Side-chain swaps in a minibinder against a Micrococcales PIN domain protein

The surface covered by the binder was a largely helical patch on a PIN domain-containing protein from Micrococcales, taking in part of a loop and the edge of a strand. It mixed nonpolar side chains with charged and polar ones. The binder was a helical miniprotein of 75 residues. All structures and outcomes described here were computed, and no statement about binding rests on an experiment.

Target sequence: MILLDTHVALWLLHDPGRIGPSARRALESAATVYFSPISLVETSVKRMIGRIDVPDDLDRIFVEQGLVALPLTPEHAVGVERFTSLARHDPFDRVLLAQAAVERCQLATADRRLLDLDLDWVIDARS

Starting binder sequence: MSWLERKVLEKKEEVKENQKKIPPEAYPVREEQLKYIDKTLEEVKFVKKQDRPLFQMKFMDQLQRFEKEIEKFMQ

A model of the two together, with the target as the first chain:
């Protein structure tokens, strides 16, 4: 099981060439590839302020492309406190990391701060 | 029509729009690329939902290979 961070989920739709060969093998081997509702919040907020150009039906597109929504639970939400070194990091990425930790799935990301935690279940989407 | 099928169609139109921007020496490669896209349009109709991300990645990889071959003529 693998959860995609927001950028990786968008790359899969619009720029899959950015996903490296090791990450592709992980996606191919995964029984389920997840996206999070928190990524929909992130893209919606950024679209409203003009920082990103994404479809307004992104949720339907993710599901149609075979991604499964990983519901956000209260345990996921408070789980952000598990990673004290990320206290000032982007809250969207913090929630994604917490979801993957609680659900015991891999997280695919290109975010250096998350990768530098040296967690073996956090994989580099570019490699 | 699925979102993935629409993406393949969009790429076909993009390739056709760019035909006149490549030298005539590259036309056979472009013709092969268009035949590949047409074959892909037929195949995409039968791709299971869970296989769609991998299908799209393979498609885009092959298109990039065609573009690299065409670039050899662009100098």
């Amino acid at each position: 099981m693998i959860l995609l961070d927001t950028h990786v989920a968008l790359w899969l739709l619009h720029d899959p060439g950015r996903i490296g060969p090791s990450a592709r093998r992980a996606l191919e081997s995964a029984a389920t590839v997840y996206f999070s509702p928190i990524s929909l919040v992130e893209t919606s907020v950024k679209r409203m302020i003009g920082r990103i150009d994404v479809p307004d039906d992104l949720d339907r597109i993710f599901v149609e492309q075979g991604l499964v929504a990983l519901p956000l639970t209260p345990e996921h939400a408070v789980g952000v406190e598990r990673f004290t070194s990320l206290a000032r990091h982007d809250p969207f990425d913090r929630v994604l990391l917490a979801q993957a930790a609680v659900e015991r799935c891999q997280l695919a990301t290109a975010d250096r701060r998350l990768l530098d935690l040296d967690l073996d279940w956090v994989i580099d989407a570019r490699s | 029509m699925s979102w993935l099928e629409r993406k393949v169609l969009e790429k076909k139109e993009e390739v056709k729009e760019n035909q006149k921007k490549i030298p005539p020496e590259a036309y056979p490669v472009r013709e092969e690329q268009l035949k590949y896209i047409d074959k892909t349009l037929e195949e995409v109709k039968f791709v299971k939902k869970q296989d769609r991300p991998l299908f799209q990645m393979k498609f885009m990889d092959q298109l990039q290979r065609f573009e690299k071959e065409i670039e050899k003529f662009m100098q």

Each candidate carried swaps chosen by a script, and was built on and compared with the running best. The starting design, which could not be placed on the target with confidence, filled that role at first.

The first candidate carried Q56F, in the binder's third helix, where the glutamine had no contacts that could be reliably assigned. It scored above the starting design and became the running best. The phenylalanine lay against target P16. Aromatic rings stack well on proline, and this pairing probably gave the binder a nonpolar foothold.

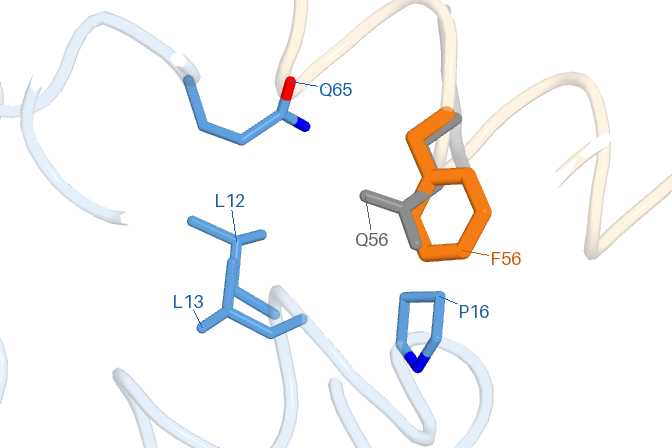
Binder swap Q56F near target L12, L13, P16 and Q65, with the old side chain in gray, the new one in orange and target residues in blue. In every panel, a dashed line is a polar contact in that particular model; only those that persist from model to model count as bonds in the text.

K49N+R52E altered two basic residues in the third helix. Binder K49 had rested on target E64, while R52 hydrogen-bonded to the E64 backbone and leaned on target Q65. The pair was predicted to diminish binding sharply, and no reliable placement remained. Removing two positive charges and adding a negative one beside a target glutamate was a plausible cause, although the swaps were not separated.

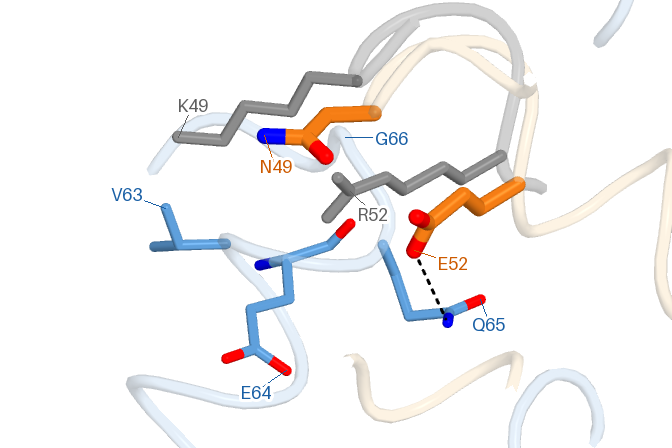
Binder swaps K49N+R52E with target V63, E64, Q65 and G66.

In R6L+D61G, the first swap removed a first-helix arginine that sat near the like charge of target R60, and the second removed a third-helix aspartate that grazed target R24. The candidate scored far below the running best and had no dependable docking position. Any relief of repulsion may have been outweighed by losing the aspartate, or by putting flexible glycine in a helix.

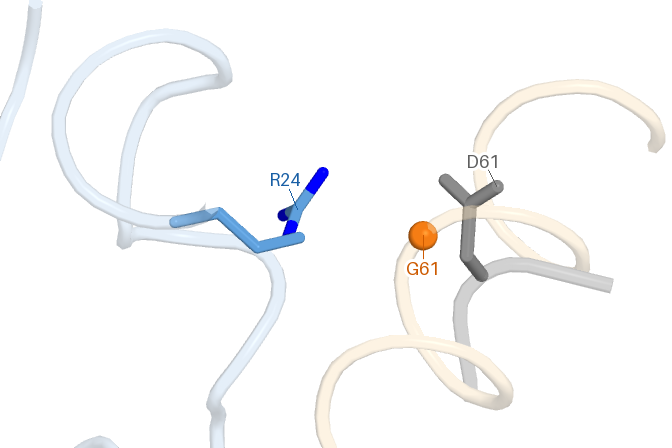
Binder swap D61G with target R24.

W3I replaced a tryptophan near the start of the first helix that had nestled against target L13, I61 and Q65. This swap was predicted to diminish binding, and the binder's position became uncertain. Isoleucine kept the nonpolar character but was probably too short to span those residues.

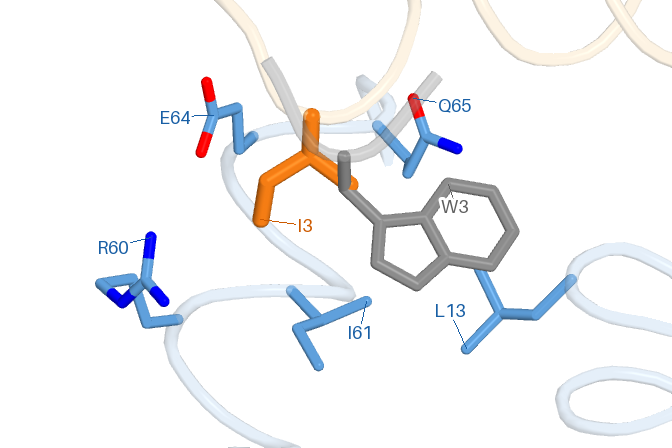
Binder swap W3I with target L13, R60, I61, E64 and Q65.

D61S changed only the binder aspartate that lightly brushed target R24. The result fell far below the running best in score, with no trustworthy placement. So faint a contact did not readily explain the loss, though attraction between aspartate and arginine can act without close packing.

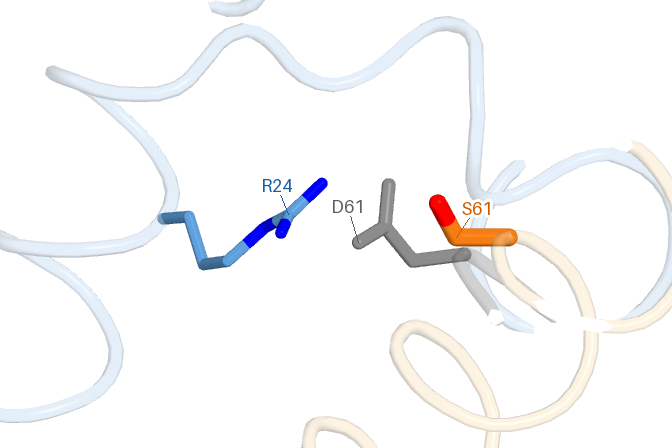
Binder swap D61S with target R24.

W3Y+K49Q changed the tryptophan lying on target L13, I61 and Q65 together with the lysine lying on target E64. The combination was predicted to boost binding, and both swaps were carried forward. Binder Y3 kept the tryptophan's packing partners, hydrogen-bonded to the backbone of target L13, and bonded through its own backbone to E64. Binder Q49 formed a hydrogen bond to the backbone of target V63, and F56 now also reached target H14. The added polar anchors probably helped, but this comparison could not divide the credit.

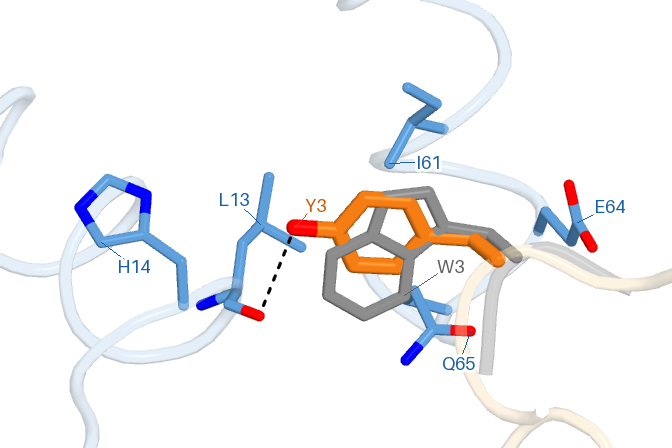
Binder swap W3Y with target L13, H14, I61, E64 and Q65.

R52T shortened an arginine that by then made both a salt bridge and a backbone-directed hydrogen bond with target E64, besides resting on Q65. It scored far below the running best. The threonine only skimmed Q65, and binder Y3 shifted toward target H14 and P55, giving up its bonds to L13 and E64. The arginine's reach and charge had apparently helped to seat both helices.

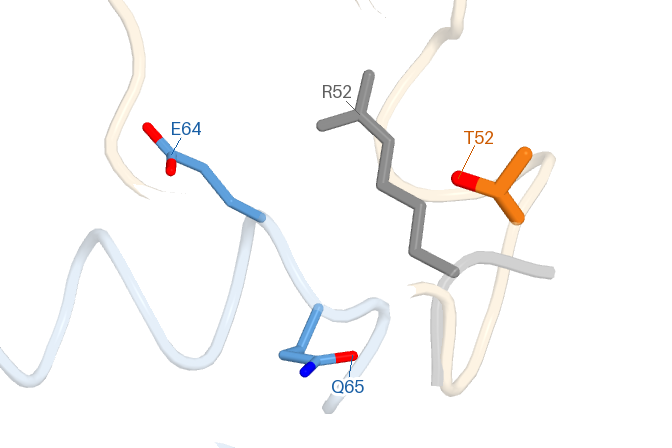
Binder swap R52T with target E64 and Q65.

P53H+F66Y combined two third-helix swaps. Binder P53 had touched target L12 and Q65, whereas F66 had no lasting contact with the target. Predicted binding received a large boost, and this candidate became the running best. H53 settled against target L12 and L67 and hydrogen-bonded to the Q65 backbone through both its side chain and its main chain. Binder Q49 gained a backbone bond with target G66, although R52 lost its bond to the E64 backbone and M57 left target L12. Binder Y66 still made no steady contact. Proline lacks the amide hydrogen for a backbone bond, so its replacement was a likely contributor, but neither swap was tested alone.

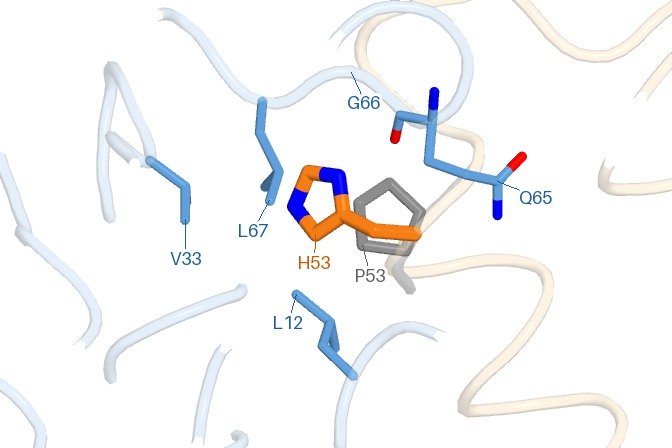
Binder swap P53H with target L12, V33, Q65, G66 and L67.

Y3E put an acid in place of the tyrosine that bonded to target L13 and E64 and packed among L13, I61 and Q65. A steep drop in binding was predicted. The glutamate lost both kinds of contact with L13 and sat close to the negative charge of E64, while binder F56 slipped off target H14. Lost ring packing and charge repulsion probably acted together.

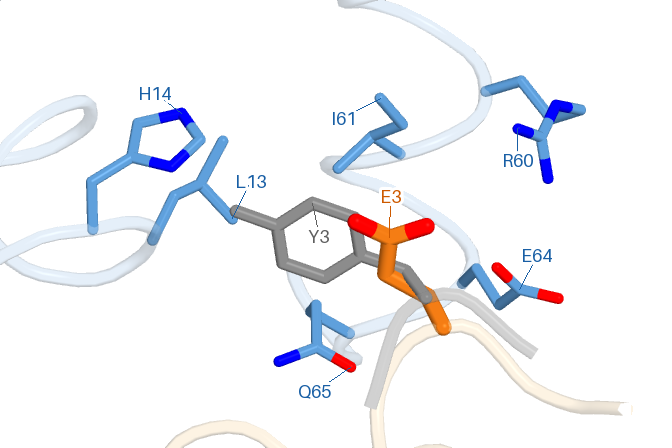
Binder swap Y3E with target L13, H14, R60, I61, E64 and Q65.

F56W+M57V enlarged the ring that covered target L13, H14 and P16 and shortened the methionine that touched target P16 and R24. The candidate scored below the running best. W56 hydrogen-bonded to the L13 backbone but lost the phenylalanine's packing, and binder Y3 lost its hold on L13. V57 kept the methionine's partners. The larger ring may have displaced Y3, though valine's poor fit in helices could also have mattered.

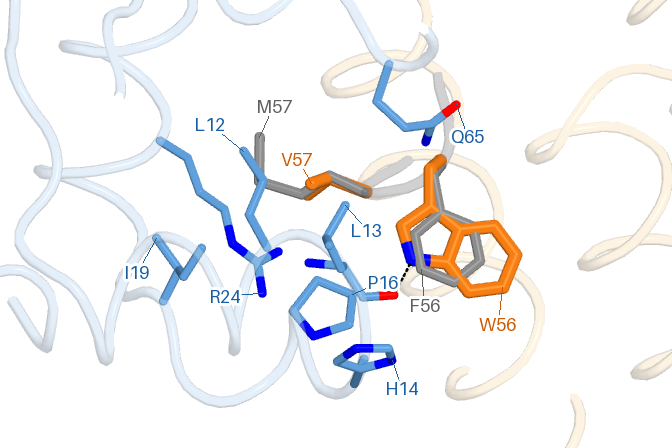
Binder swaps F56W+M57V with target L12, L13, H14, P16, R24 and Q65.

F56D exchanged the same phenylalanine, seated on target L13, H14 and P16, for a small acid. This was predicted to diminish binding greatly. The aspartate hydrogen-bonded to target Q65 and left the ring's former patch, and binder Y3 no longer packed on L13. A new bond from binder K7 to the L13 backbone evidently could not make up for the lost nonpolar cover.

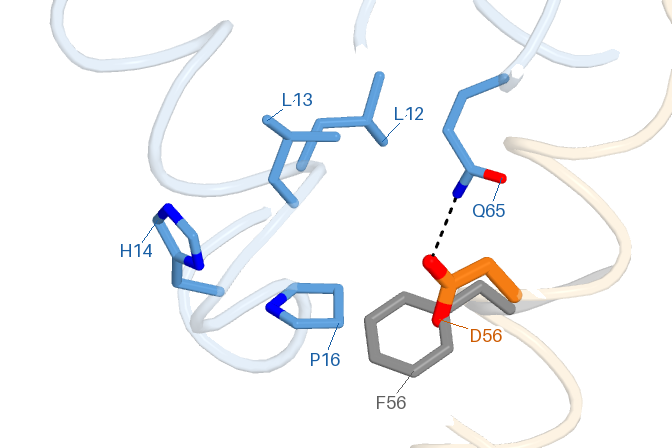
Binder swap F56D with target L12, L13, H14, P16 and Q65.

L4I+F56P paired a conservative swap at a first-helix leucine, which barely met target E64 and Q65, with replacement of the ring on target L13, H14 and P16. Its score lay far below that of the running best, and the complex could no longer be modelled with confidence. Proline would both remove the ring and strain the helix, making it the likelier cause, though it was not isolated.

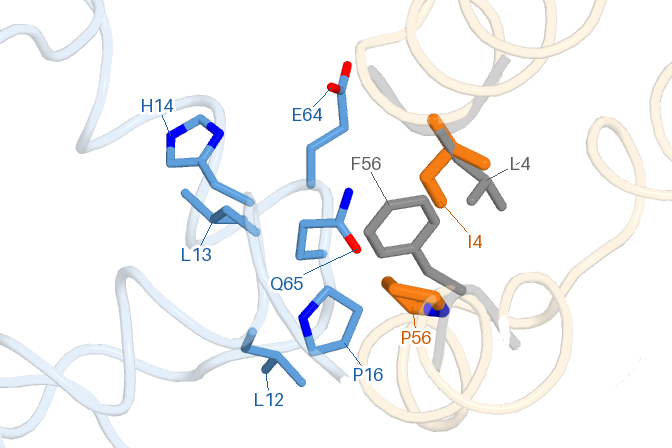
Binder swaps L4I+F56P with target L12, L13, H14, P16, E64 and Q65.

Q49N+L54P shortened the glutamine that engaged target V63, E64 and G66 and replaced a third-helix leucine lying on target L27 and E28. Together they were predicted to diminish binding. N49 retained the contacts with E64 and G66 but no longer bonded to the V63 backbone, and P54 only brushed E28. Either loss could have outweighed the new packing of binder H53 on target V33 and of M57 on L12.

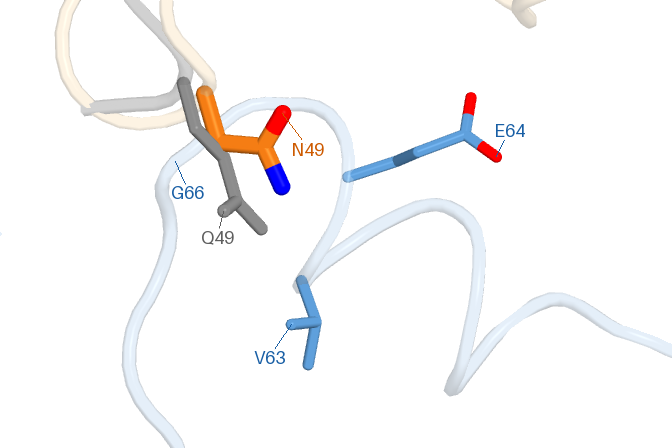
Binder swap Q49N with target V63, E64 and G66.

H53Y replaced the histidine that packed on target L12 and L67 and bonded to the Q65 backbone. It scored about level with the running best and was not adopted. The tyrosine kept the main-chain bond and extended its packing to target V33 and G66, but lost the side-chain bond to Q65. Broader packing seemed to offset the missing hydrogen bond.

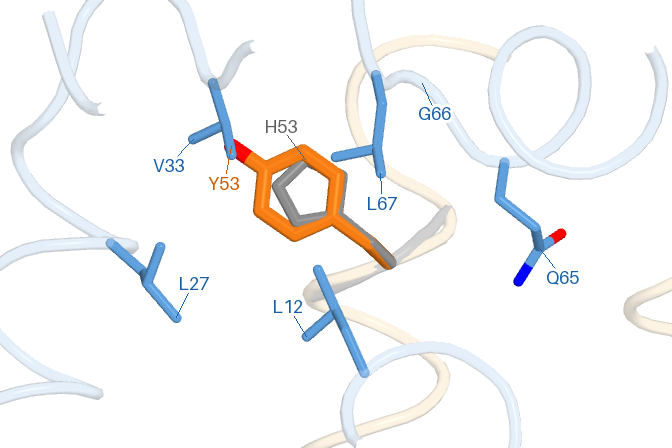
Binder swap H53Y with target L12, L27, V33, Q65, G66 and L67.

Y3E+H53W changed both the tyrosine on target L13, I61 and Q65 and the histidine on target L12, Q65 and L67. This candidate scored below the running best. E3 again lost L13 and lay near the like charge of E64. W53 spread onto target L27, V33 and G66, while binder L54 lost its contact with L27. The decline was milder than for Y3E alone, suggesting that the tryptophan partly compensated in this setting.

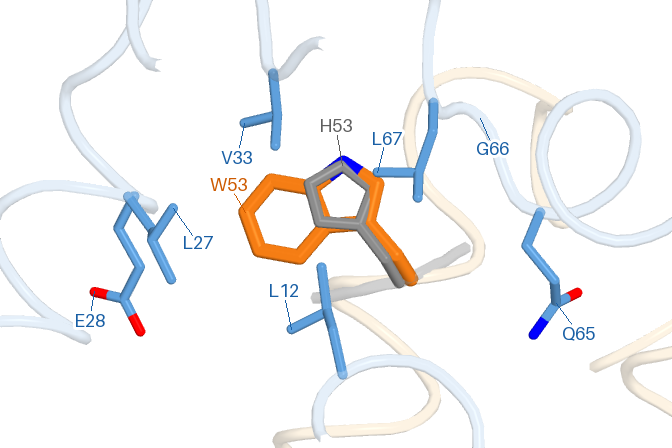
Binder swap H53W with target L12, L27, E28, V33, Q65, G66 and L67.

Y3W restored the original tryptophan in place of the tyrosine that packed on target L13, I61 and Q65 and bonded to the L13 backbone. The reversion was predicted to diminish binding severely. W3 kept those packing partners and the backbone bond to target E64, but the bond to L13 vanished and binder F56 lost target H14. This single swap pointed to the tyrosine's hydroxyl, or its slimmer ring, as important to the fit.

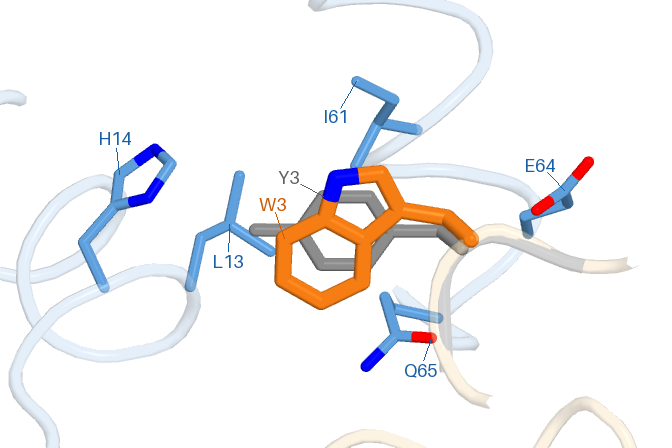
Binder swap Y3W with target L13, H14, I61, E64 and Q65.

L54N+D61K made polar the leucine resting on target L27 and E28 and reversed the charge of the aspartate, which by this stage formed a salt bridge with target R24. The pair scored far below the running best and left the binder without a credible placement. Lysine would be expected to repel R24 and asparagine to cover L27 poorly, but their shares could not be told apart.

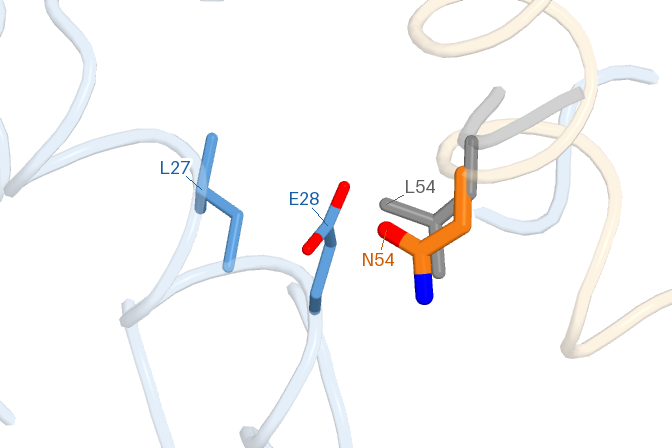
Binder swap L54N with target L27 and E28.

M57Q substituted an amide of similar length for the methionine against target P16 and R24. Binding was predicted to diminish substantially. The glutamine touched target L12 and P16 but no longer R24. A polar group may have been costly in these nonpolar surroundings, although the modest change in contacts did not fully explain the size of the effect.

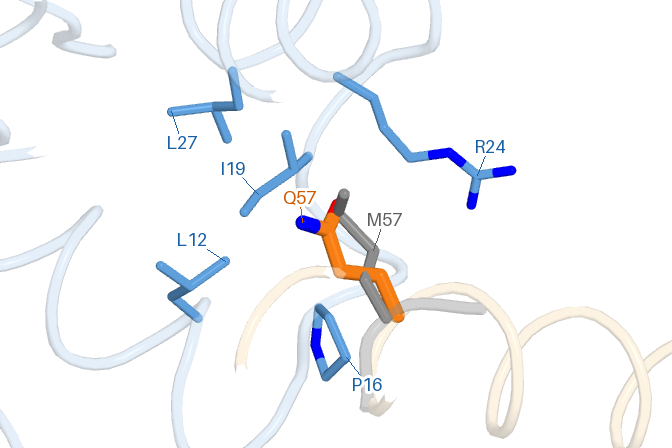
Binder swap M57Q with target L12, P16, I19, R24 and L27.

The best design overall was the one produced by P53H+F66Y, carrying W3Y+K49Q+P53H+Q56F+F66Y relative to the start. It scored far above the starting design, and its interface was predicted with confidence.

Final binder sequence: MSYLERKVLEKKEEVKENQKKIPPEAYPVREEQLKYIDKTLEEVKFVKQQDRHLFFMKFMDQLQRYEKEIEKFMQ

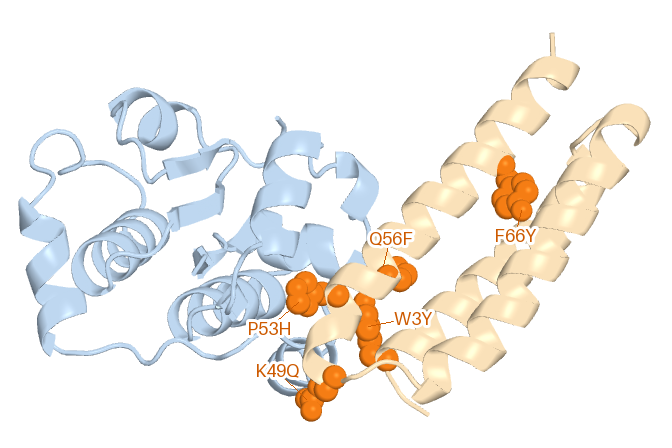
The whole final complex, with the target in pale blue, the binder in pale orange and side chains that differ from the start as orange spheres.

Taken together, the predictions favored a binder that covered the target's nonpolar patches while hydrogen-bonding to its exposed backbone. They favored tyrosine at binder position 3, packing on target L13 and I61 and bonding to the L13 backbone, and phenylalanine at position 56, over target L13, H14 and P16. Position 53 accepted histidine or tyrosine, with a ring against target L12 and L67 and a backbone free to bond with Q65. Methionine at 57 and aspartate at 61 suited the region around target R24, and arginine at 52 suited that around E64 and Q65. Glutamine at 49, reaching the target V63 backbone, and leucine at 54, on target L27, were supported only by paired swaps.

The predictions argued against acids at binder positions 3 and 56, tryptophan or isoleucine at 3, threonine at 52, glutamine at 57 and loss of the negative charge at 61. Candidates that introduced proline or glycine into the third helix also fared poorly, though always alongside another swap.